User: The target is bacterial small ribosomal subunit protein bS20: MVPNTQVNKSAEKRVRQDRRKREQNRLVRGYIRDMMRQARSTEDEQSAKEAIPHAYSILDKAAKKGLIPKKTCARYKARIALRANRLKVAE
The starting antibody Fv, numbered sequentially along each chain, is: VH: EVQLVESGGGLVQPGGSLRLSCAASGFDISDYNMHWVRQAPGKGLEWLGEIKVSDGYTDYADSVKGRFTISADTSKNTAYLQMNSLRAEDTAVYYCARGPNYDSDGYFAYWGQGTLVTVSS VL: DIQMTQSPSSLSASVGDRVTITCRASQDVFPFLAWYQQKPGKAPKLLIYSMKFRKSGVPSRFSGSGSGTDFTLTISSLQPEDFATYYCQQGYDAPATFGQGTKVEIK

Predicted structure:
Amino acid sequence: MVPNTQVNKSAEKRVRQDRRKREQNRLVRGYIRDMMRQARSTEDEQSAKEAIPHAYSILDKAAKKGLIPKKTCARYKARIALRANRLKVAE
Amino acid sequence: EVQLVESGGGLVQPGGSLRLSCAASGFDISDYNMHWVRQAPGKGLEWLGEIKVSDGYTDYADSVKGRFTISADTSKNTAYLQMNSLRAEDTAVYYCARGPNYDSDGYFAYWGQGTLVTVSS
Amino acid sequence: DIQMTQSPSSLSASVGDRVTITCRASQDVFPFLAWYQQKPGKAPKLLIYSMKFRKSGVPSRFSGSGSGTDFTLTISSLQPEDFATYYCQQGYDAPATFGQGTKVEIK
């Protein structure tokens, strides 16, 4: 019997699944960062307003899939909303 | 300027082995995942695998798992693809690739010119 | 593995035409979809990543859109240098997988 081989295979599967989720989480965070950077460079409120539904959809989908914690999803949504409000005031 | 240069391709018999190199410049590979992608003549693109250079984690497509090994040498800023038990269907142009930035590793923004591997009797 | 299906396999168009290429994933990859351009004898060139972000230097006539499993690359006014083969690729999960390609030819 080779117990180490069986344990290593289970641990390998778990490591692979965890890394895949971390990679997906990294992609979600990068997407949000890029989208917020693009929104900060826009000069009009309408372009920023169109970006919000996309960001919320991605954040909600990521939270549903377990890629980010629900608290993180809520925090990112709040940051996006604050950015949009600053654009309204500046106008 | 980011550049990737593949080398080591050539003609090899079925069952043979070949090692490809991907020399990187303009960035430090230890900050990125490095990828290998191939394209058989007249066909589409097939991802083969990756290495996260910082911790050595590798992942492979089922078509090459157990036969191909990806490694990196950070002192030479070079990634490698070791190909063993080669088959005729491995005939392709082999590319190495890197993402747009370190938080977008799932895409391939930078490619080498490719190196041709021909597996034939 | 996530299968990517492009449509059409080829198309003929004239300079100035609006060209639309579609890509369907076998599961939800939104928005982690990339588009590449490849000319004969050359490596693929990334055009768009994460569905809608153009890589630096890519002309604004290239745009991406989509939802869920259905994604679109649009070339608003085809130029002579745009005759090439285009590939979609999902960046959501390993293994990375590509569509079979769409060849855009001169009419």

Advisor: All structures and outcomes here are computer predictions, not measurements, and real binding may differ.

User: Does light-chain P31K/Y92T improve complementarity with the target?

Advisor: No, predicted binding worsens. Light-chain Pro31 rests against target Tyr31 and Ile58, while light-chain Tyr92 contacts target Gln24, Lys65 and Leu67, with a backbone hydrogen bond to Gln24. The mutant cannot be placed reliably; either lost ring could be responsible.

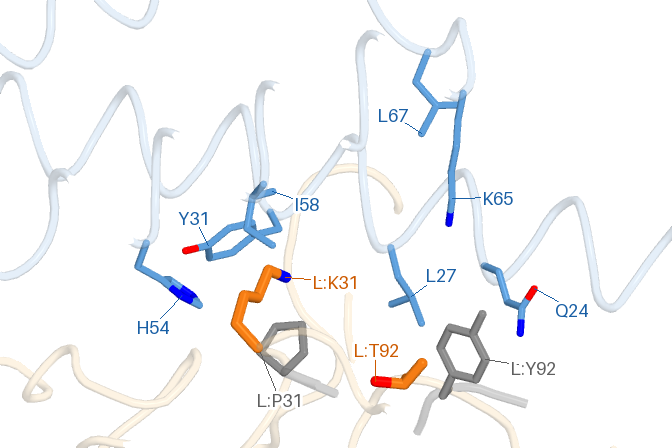
Light-chain P31K/Y92T near target Gln24, Tyr31, Ile58 and Leu67, with old side chains gray, new ones orange and target residues blue. These views use one predicted model apiece and draw its polar contacts as dashes; the text goes by what most predictions agree on, which may be fewer bonds.

User: Would light-chain D93Q be an upgrade?

Advisor: No, it is a predicted wash. Light-chain Asp93 forms a salt bridge with target Arg20, whereas glutamine only grazes target Gln24. That charge pair seems dispensable.

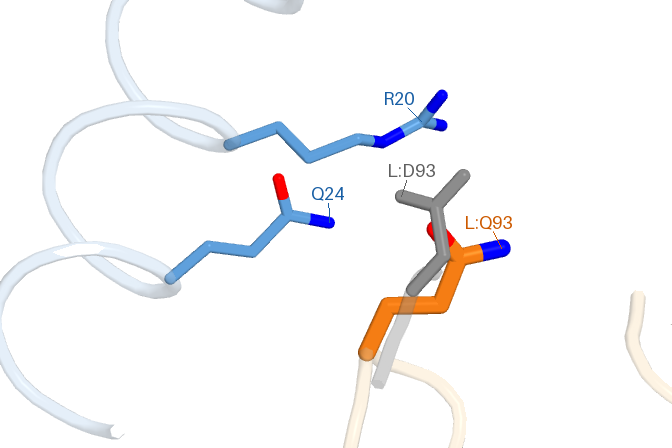
Light-chain D93Q with target Arg20 and Gln24.

User: With heavy-chain D55N/D105N and light-chain D28N/F30W, is binding tightened or loosened?

Advisor: Loosened, the model suggests. The aspartates pair with target Arg19, Arg26 and Lys65, respectively, and light-chain Phe30 lies against target Ile58 and Lys61. The mutant's placement is uncertain, but shedding several negative charges plausibly hurts against so basic a surface.

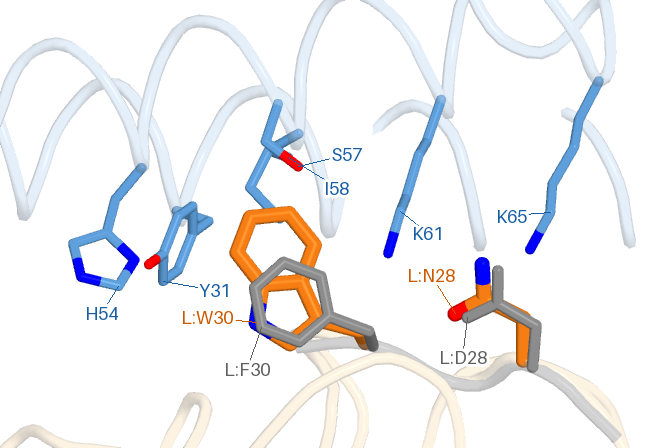
Light-chain D28N/F30W, overlaid on the incumbent's pose, near target Ile58, Lys61 and Lys65.

User: If we introduce heavy-chain Y57K, should the binder improve?

Advisor: No, expect a decline. The tyrosine lies against target Arg19, and the mutant has no dependable binding geometry. Lysine probably brings repulsion where an aromatic face suited the arginine.

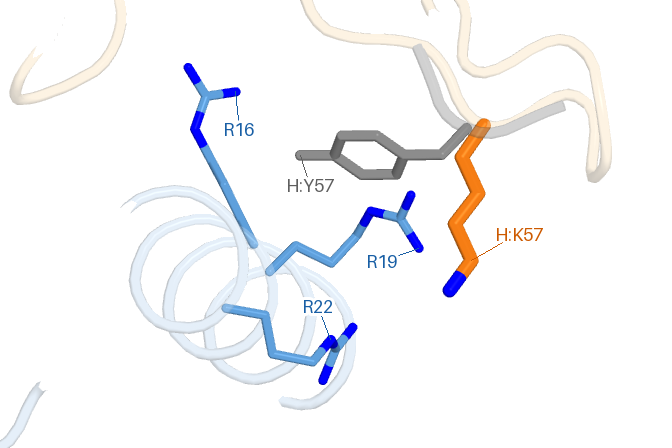
Heavy-chain Y57K, overlaid on the incumbent's pose, near target Arg16, Arg19 and Arg22.

User: Does heavy-chain G106S with light-chain F30V improve the fit?

Advisor: No, modelled binding worsens, and the docking is uncertain. Heavy-chain Gly106 skims target Leu27, so serine might crowd it. Alternatively, valine may be too short to replace the phenylalanine against target Ile58 and Lys61.

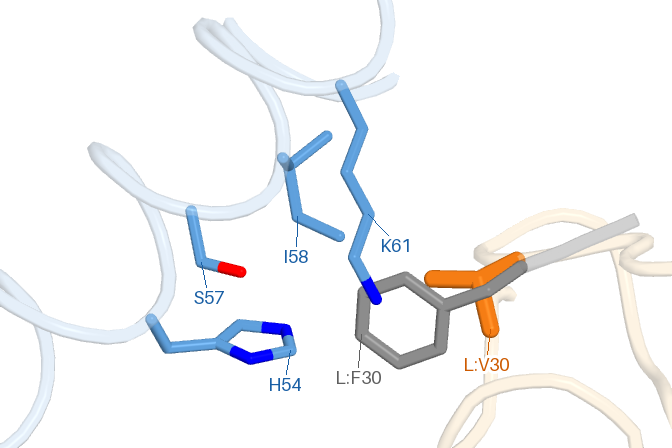
Light-chain F30V near target His54, Ile58 and Lys61.

User: Suppose someone swaps in heavy-chain D103N/D105P and light-chain D28G/Y49F. Is that an upgrade?

Advisor: No, a predicted downgrade, with no trustworthy arrangement of the complex. The aspartates supply salt bridges to target Arg33, Arg26 and Lys65, while light-chain Tyr49 only brushes target Asp34. Lost charge is again a suspect, though altered loop shapes could matter too.

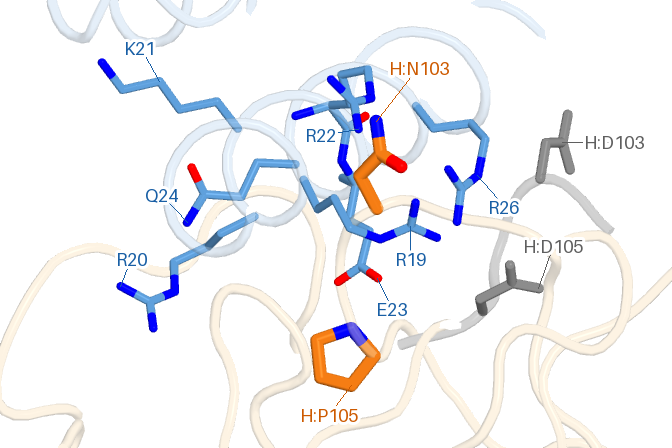
Heavy-chain D103N/D105P, overlaid on the incumbent's pose, near target Arg19, Glu23 and Arg26.

User: Does heavy-chain S104N tighten or loosen binding?

Advisor: It tightens it in the prediction, making this the incumbent. In CDR-H3, serine just reaches target Leu27, whereas asparagine's longer amide hydrogen-bonds to target Asp34, which likely helps. Heavy-chain Tyr102 also settles against target Arg26, and light-chain Asp28 switches from target Lys65 to Lys61.

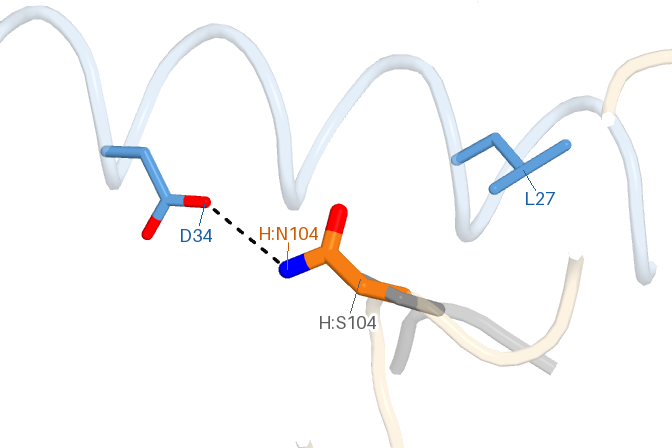
Heavy-chain S104N with target Leu27 and Asp34.

User: Should we expect improvement from heavy-chain Y57F/D103E with light-chain F30M/M51A?

Advisor: Yes, a large improvement is expected, and all four substitutions carry forward. At light-chain position 30, flexible methionine trades target His54 for Lys61, Ala62 and Lys65 while keeping Ile58. Heavy-chain Phe57 adds target Arg16 to its Arg19 contact, and heavy-chain Glu103 preserves the salt bridge to target Arg33. Light-chain position 51 makes no lasting contact either way. No substitution can be credited alone.

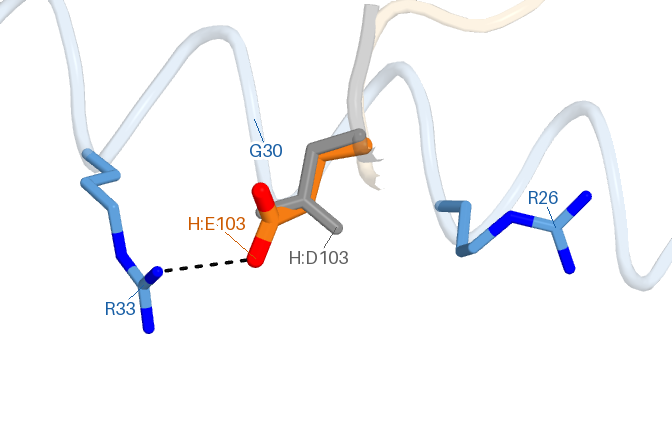
Heavy-chain D103E with target Arg26, Gly30 and Arg33.

User: Does light-chain F32L/F53L improve complementarity?

Advisor: No, computed binding is far worse. Light-chain Phe32 covers target Leu27 and Val28, but leucine retains only Leu27. Light-chain Phe53 spans target Tyr31, Asp34, Met35 and Gln38, whereas leucine merely skims Asp34 and Gln38. This stretch of helix seems to need broad rings.

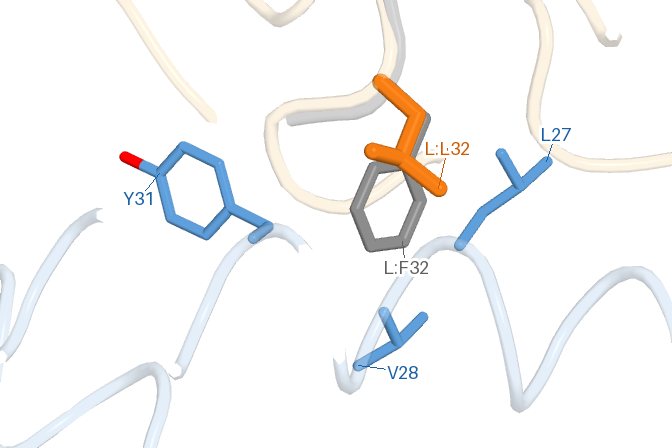
Light-chain F32L with target Leu27, Val28 and Tyr31.

User: Would heavy-chain F57Y with light-chain A51S be an upgrade?

Advisor: No, more of a wash in the model. Tyrosine keeps target Arg19 but loses Arg16, as do heavy-chain Thr58 and Asp59, and the light-chain serine makes no lasting contact. Holding target Arg16 appears optional.

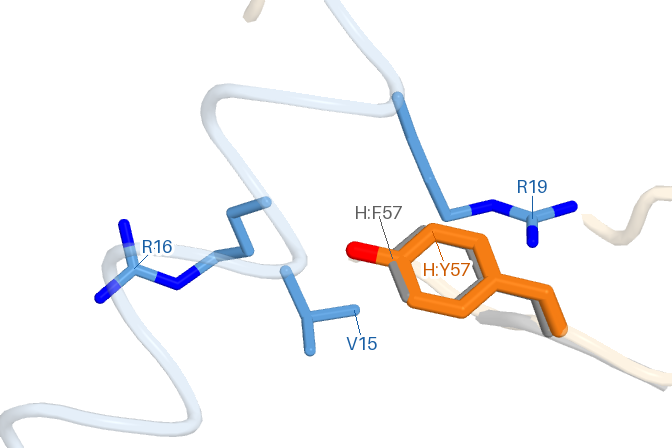
Heavy-chain F57Y with target Val15, Arg16 and Arg19.

User: With heavy-chain F57W, is binding tightened or loosened?

Advisor: Seemingly neither, by prediction. Tryptophan meets target Arg16 and Arg19 just as phenylalanine does, although heavy-chain Thr58 loses its backbone hydrogen bond to that Arg16. Aromatic character apparently matters more here than ring size.

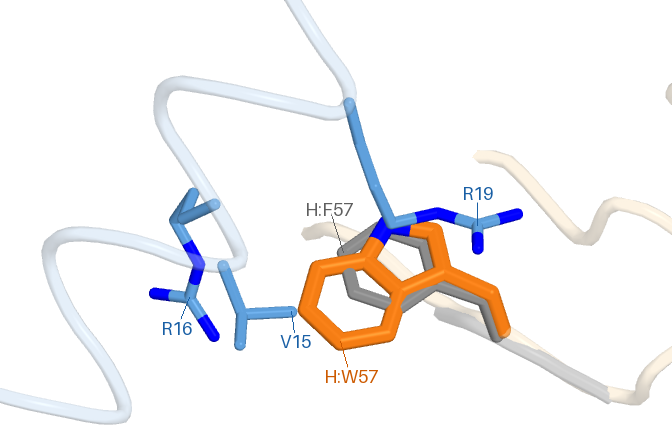
Heavy-chain F57W with target Val15, Arg16 and Arg19.

User: If we introduce heavy-chain E50K, should the binder improve?

Advisor: No, expect no meaningful change. Glutamate sits near the like-charged target Glu23, and lysine turns that into a salt bridge. The contacts do not explain why this brings no gain.

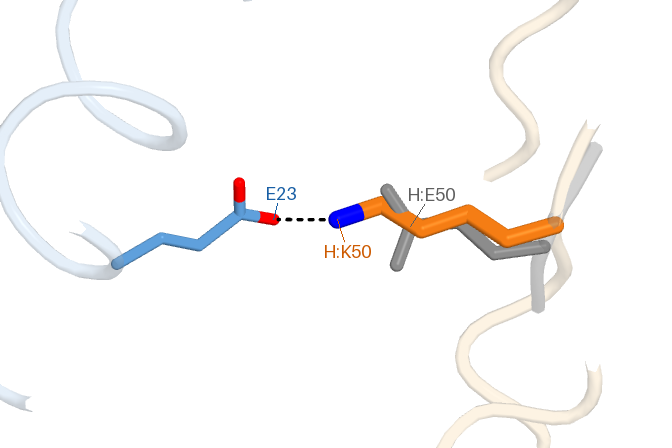
Heavy-chain E50K with target Glu23.

User: Does heavy-chain D55W with light-chain D93W improve the fit?

Advisor: No, predicted binding worsens. Salt bridges to target Arg19 and Arg20 disappear; the heavy-chain tryptophan finds no stable partner, and the light-chain one only grazes target Arg20 and Gln24. Since D93Q is tolerated, the lost heavy-chain charge or the added bulk may be responsible.

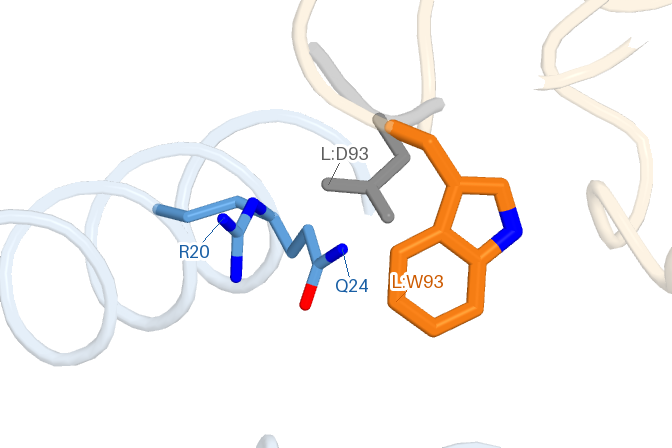
Light-chain D93W with target Arg20 and Gln24.

User: Suppose someone swaps in light-chain P31L/F32Y. Is that an upgrade?

Advisor: No, a steep predicted downgrade, and the mutant cannot be docked convincingly. The original CDR-L1 pair covers target Leu27, Val28, Tyr31 and Ile58. Leucine may reshape the loop, or tyrosine's hydroxyl may suit this greasy patch poorly.

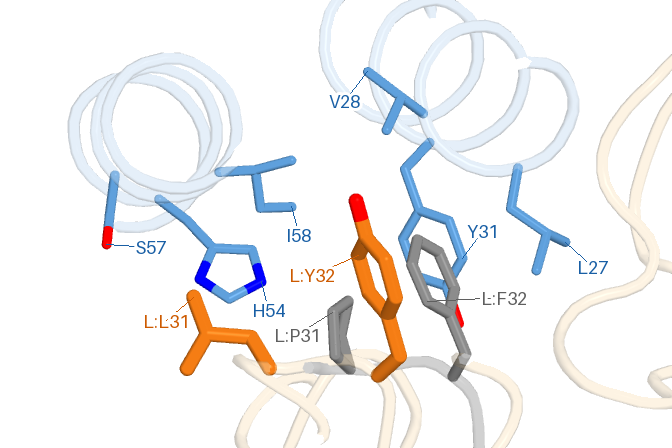
Light-chain P31L/F32Y near target Leu27, Val28, Tyr31 and Ile58.

User: With heavy-chain P100L/D105Q, is binding tightened or loosened?

Advisor: Tightened, going by the model, and this becomes the incumbent. Heavy-chain Pro100 has no lasting target contact, heavy-chain Asp105 by now only brushes target Arg26, and neither replacement engages the target. The benefit may be indirect, through CDR-H3 shape: heavy-chain Glu50 gains a salt bridge to target Arg20, and light-chain Phe32 and Lys52 gain contacts with target Tyr31 and Met35, respectively.

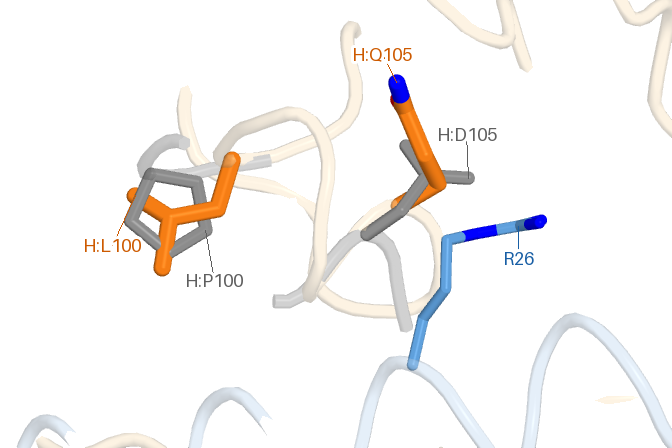
Heavy-chain P100L/D105Q with target Arg26.

User: Should we expect improvement from heavy-chain Y107N with light-chain G91L?

Advisor: No, expect a decline. The tyrosine presses against target Leu27, but asparagine loses that contact, and the light-chain leucine only skims Leu27, as glycine does. Heavy-chain Glu103 also loses its salt bridge to target Arg33, suggesting that CDR-H3 is unsettled.

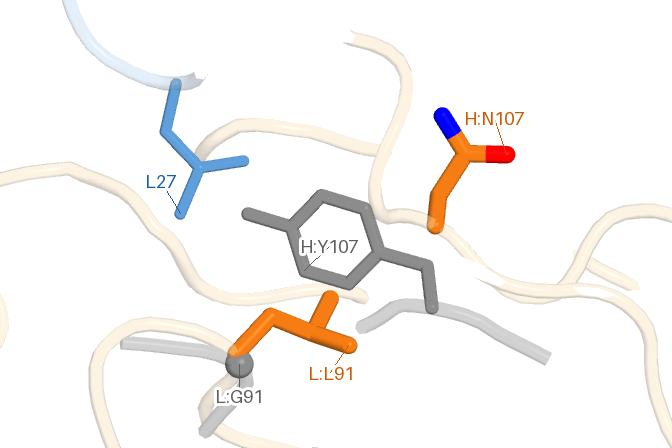
Heavy-chain Y107N and light-chain G91L with target Leu27.

User: Does light-chain F32A improve complementarity?

Advisor: No, predicted binding worsens sharply. The phenylalanine spans target Leu27, Val28 and Tyr31, while alanine reaches only Leu27. Light-chain Ser50 and Lys52 also lose contacts with target Tyr31 and Met35. As a lone substitution, this points to the ring as an anchor.

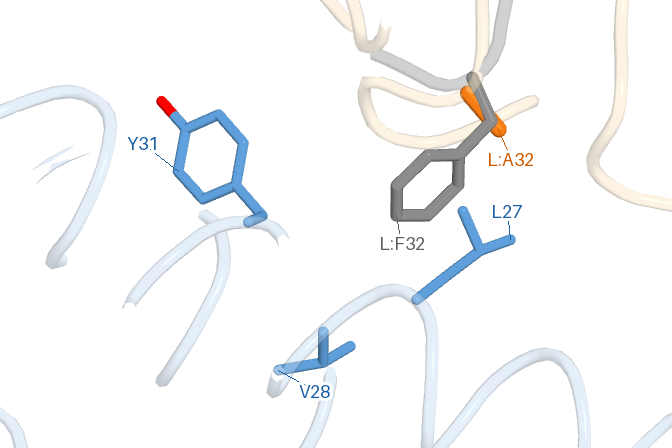
Light-chain F32A with target Leu27, Val28 and Tyr31.

User: Which design comes out best overall?

Advisor: The incumbent, carrying heavy-chain Y57F/P100L/D103E/S104N/D105Q and light-chain F30M/M51A, has a confidently modelled interface and is predicted to bind far better than the start: VH: EVQLVESGGGLVQPGGSLRLSCAASGFDISDYNMHWVRQAPGKGLEWLGEIKVSDGFTDYADSVKGRFTISADTSKNTAYLQMNSLRAEDTAVYYCARGLNYENQGYFAYWGQGTLVTVSS VL: DIQMTQSPSSLSASVGDRVTITCRASQDVMPFLAWYQQKPGKAPKLLIYSAKFRKSGVPSRFSGSGSGTDFTLTISSLQPEDFATYYCQQGYDAPATFGQGTKVEIK

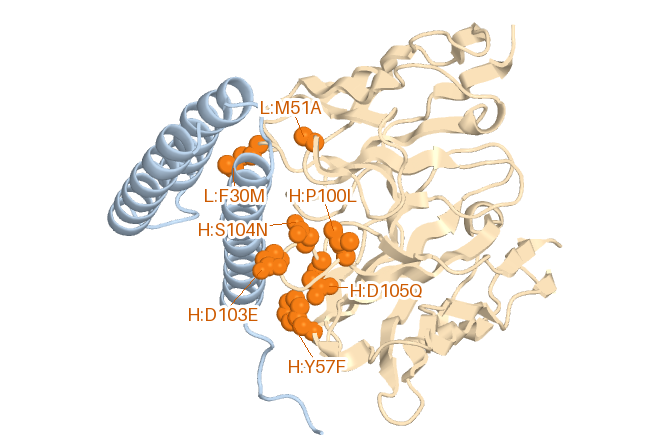
The final complex, with the target pale blue, the binder pale orange and side chains that differ from the start as orange spheres.

User: What does this target want from a binder?

Advisor: The predictions chiefly favor covering the hydrophobic surface formed by target Leu27, Val28, Tyr31, Met35 and Ile58. Light-chain Phe32 has the clearest support. Light-chain Pro31, Met30 and Phe53 and heavy-chain Tyr107 complete the cover, with light-chain Tyr92 against target Gln24 and Leu67, though these are only tested in combinations.

Around that patch, they favor an aromatic at heavy-chain 57 against target Arg19, and acidic side chains at heavy-chain 55, heavy-chain 103 and light-chain 28, facing target Arg19, Arg33 and Lys61/Lys65. Asparagine is preferred over serine at heavy-chain 104, although its hydrogen bond to target Asp34 is not evident in the final complex.

Not every charge pair matters: light-chain 93 and heavy-chain 105 can do without acid, and lysine at heavy-chain 50 adds nothing. The predictions argue against shrinking the central aromatics, placing lysine at heavy-chain 57 or removing several acidic side chains at once.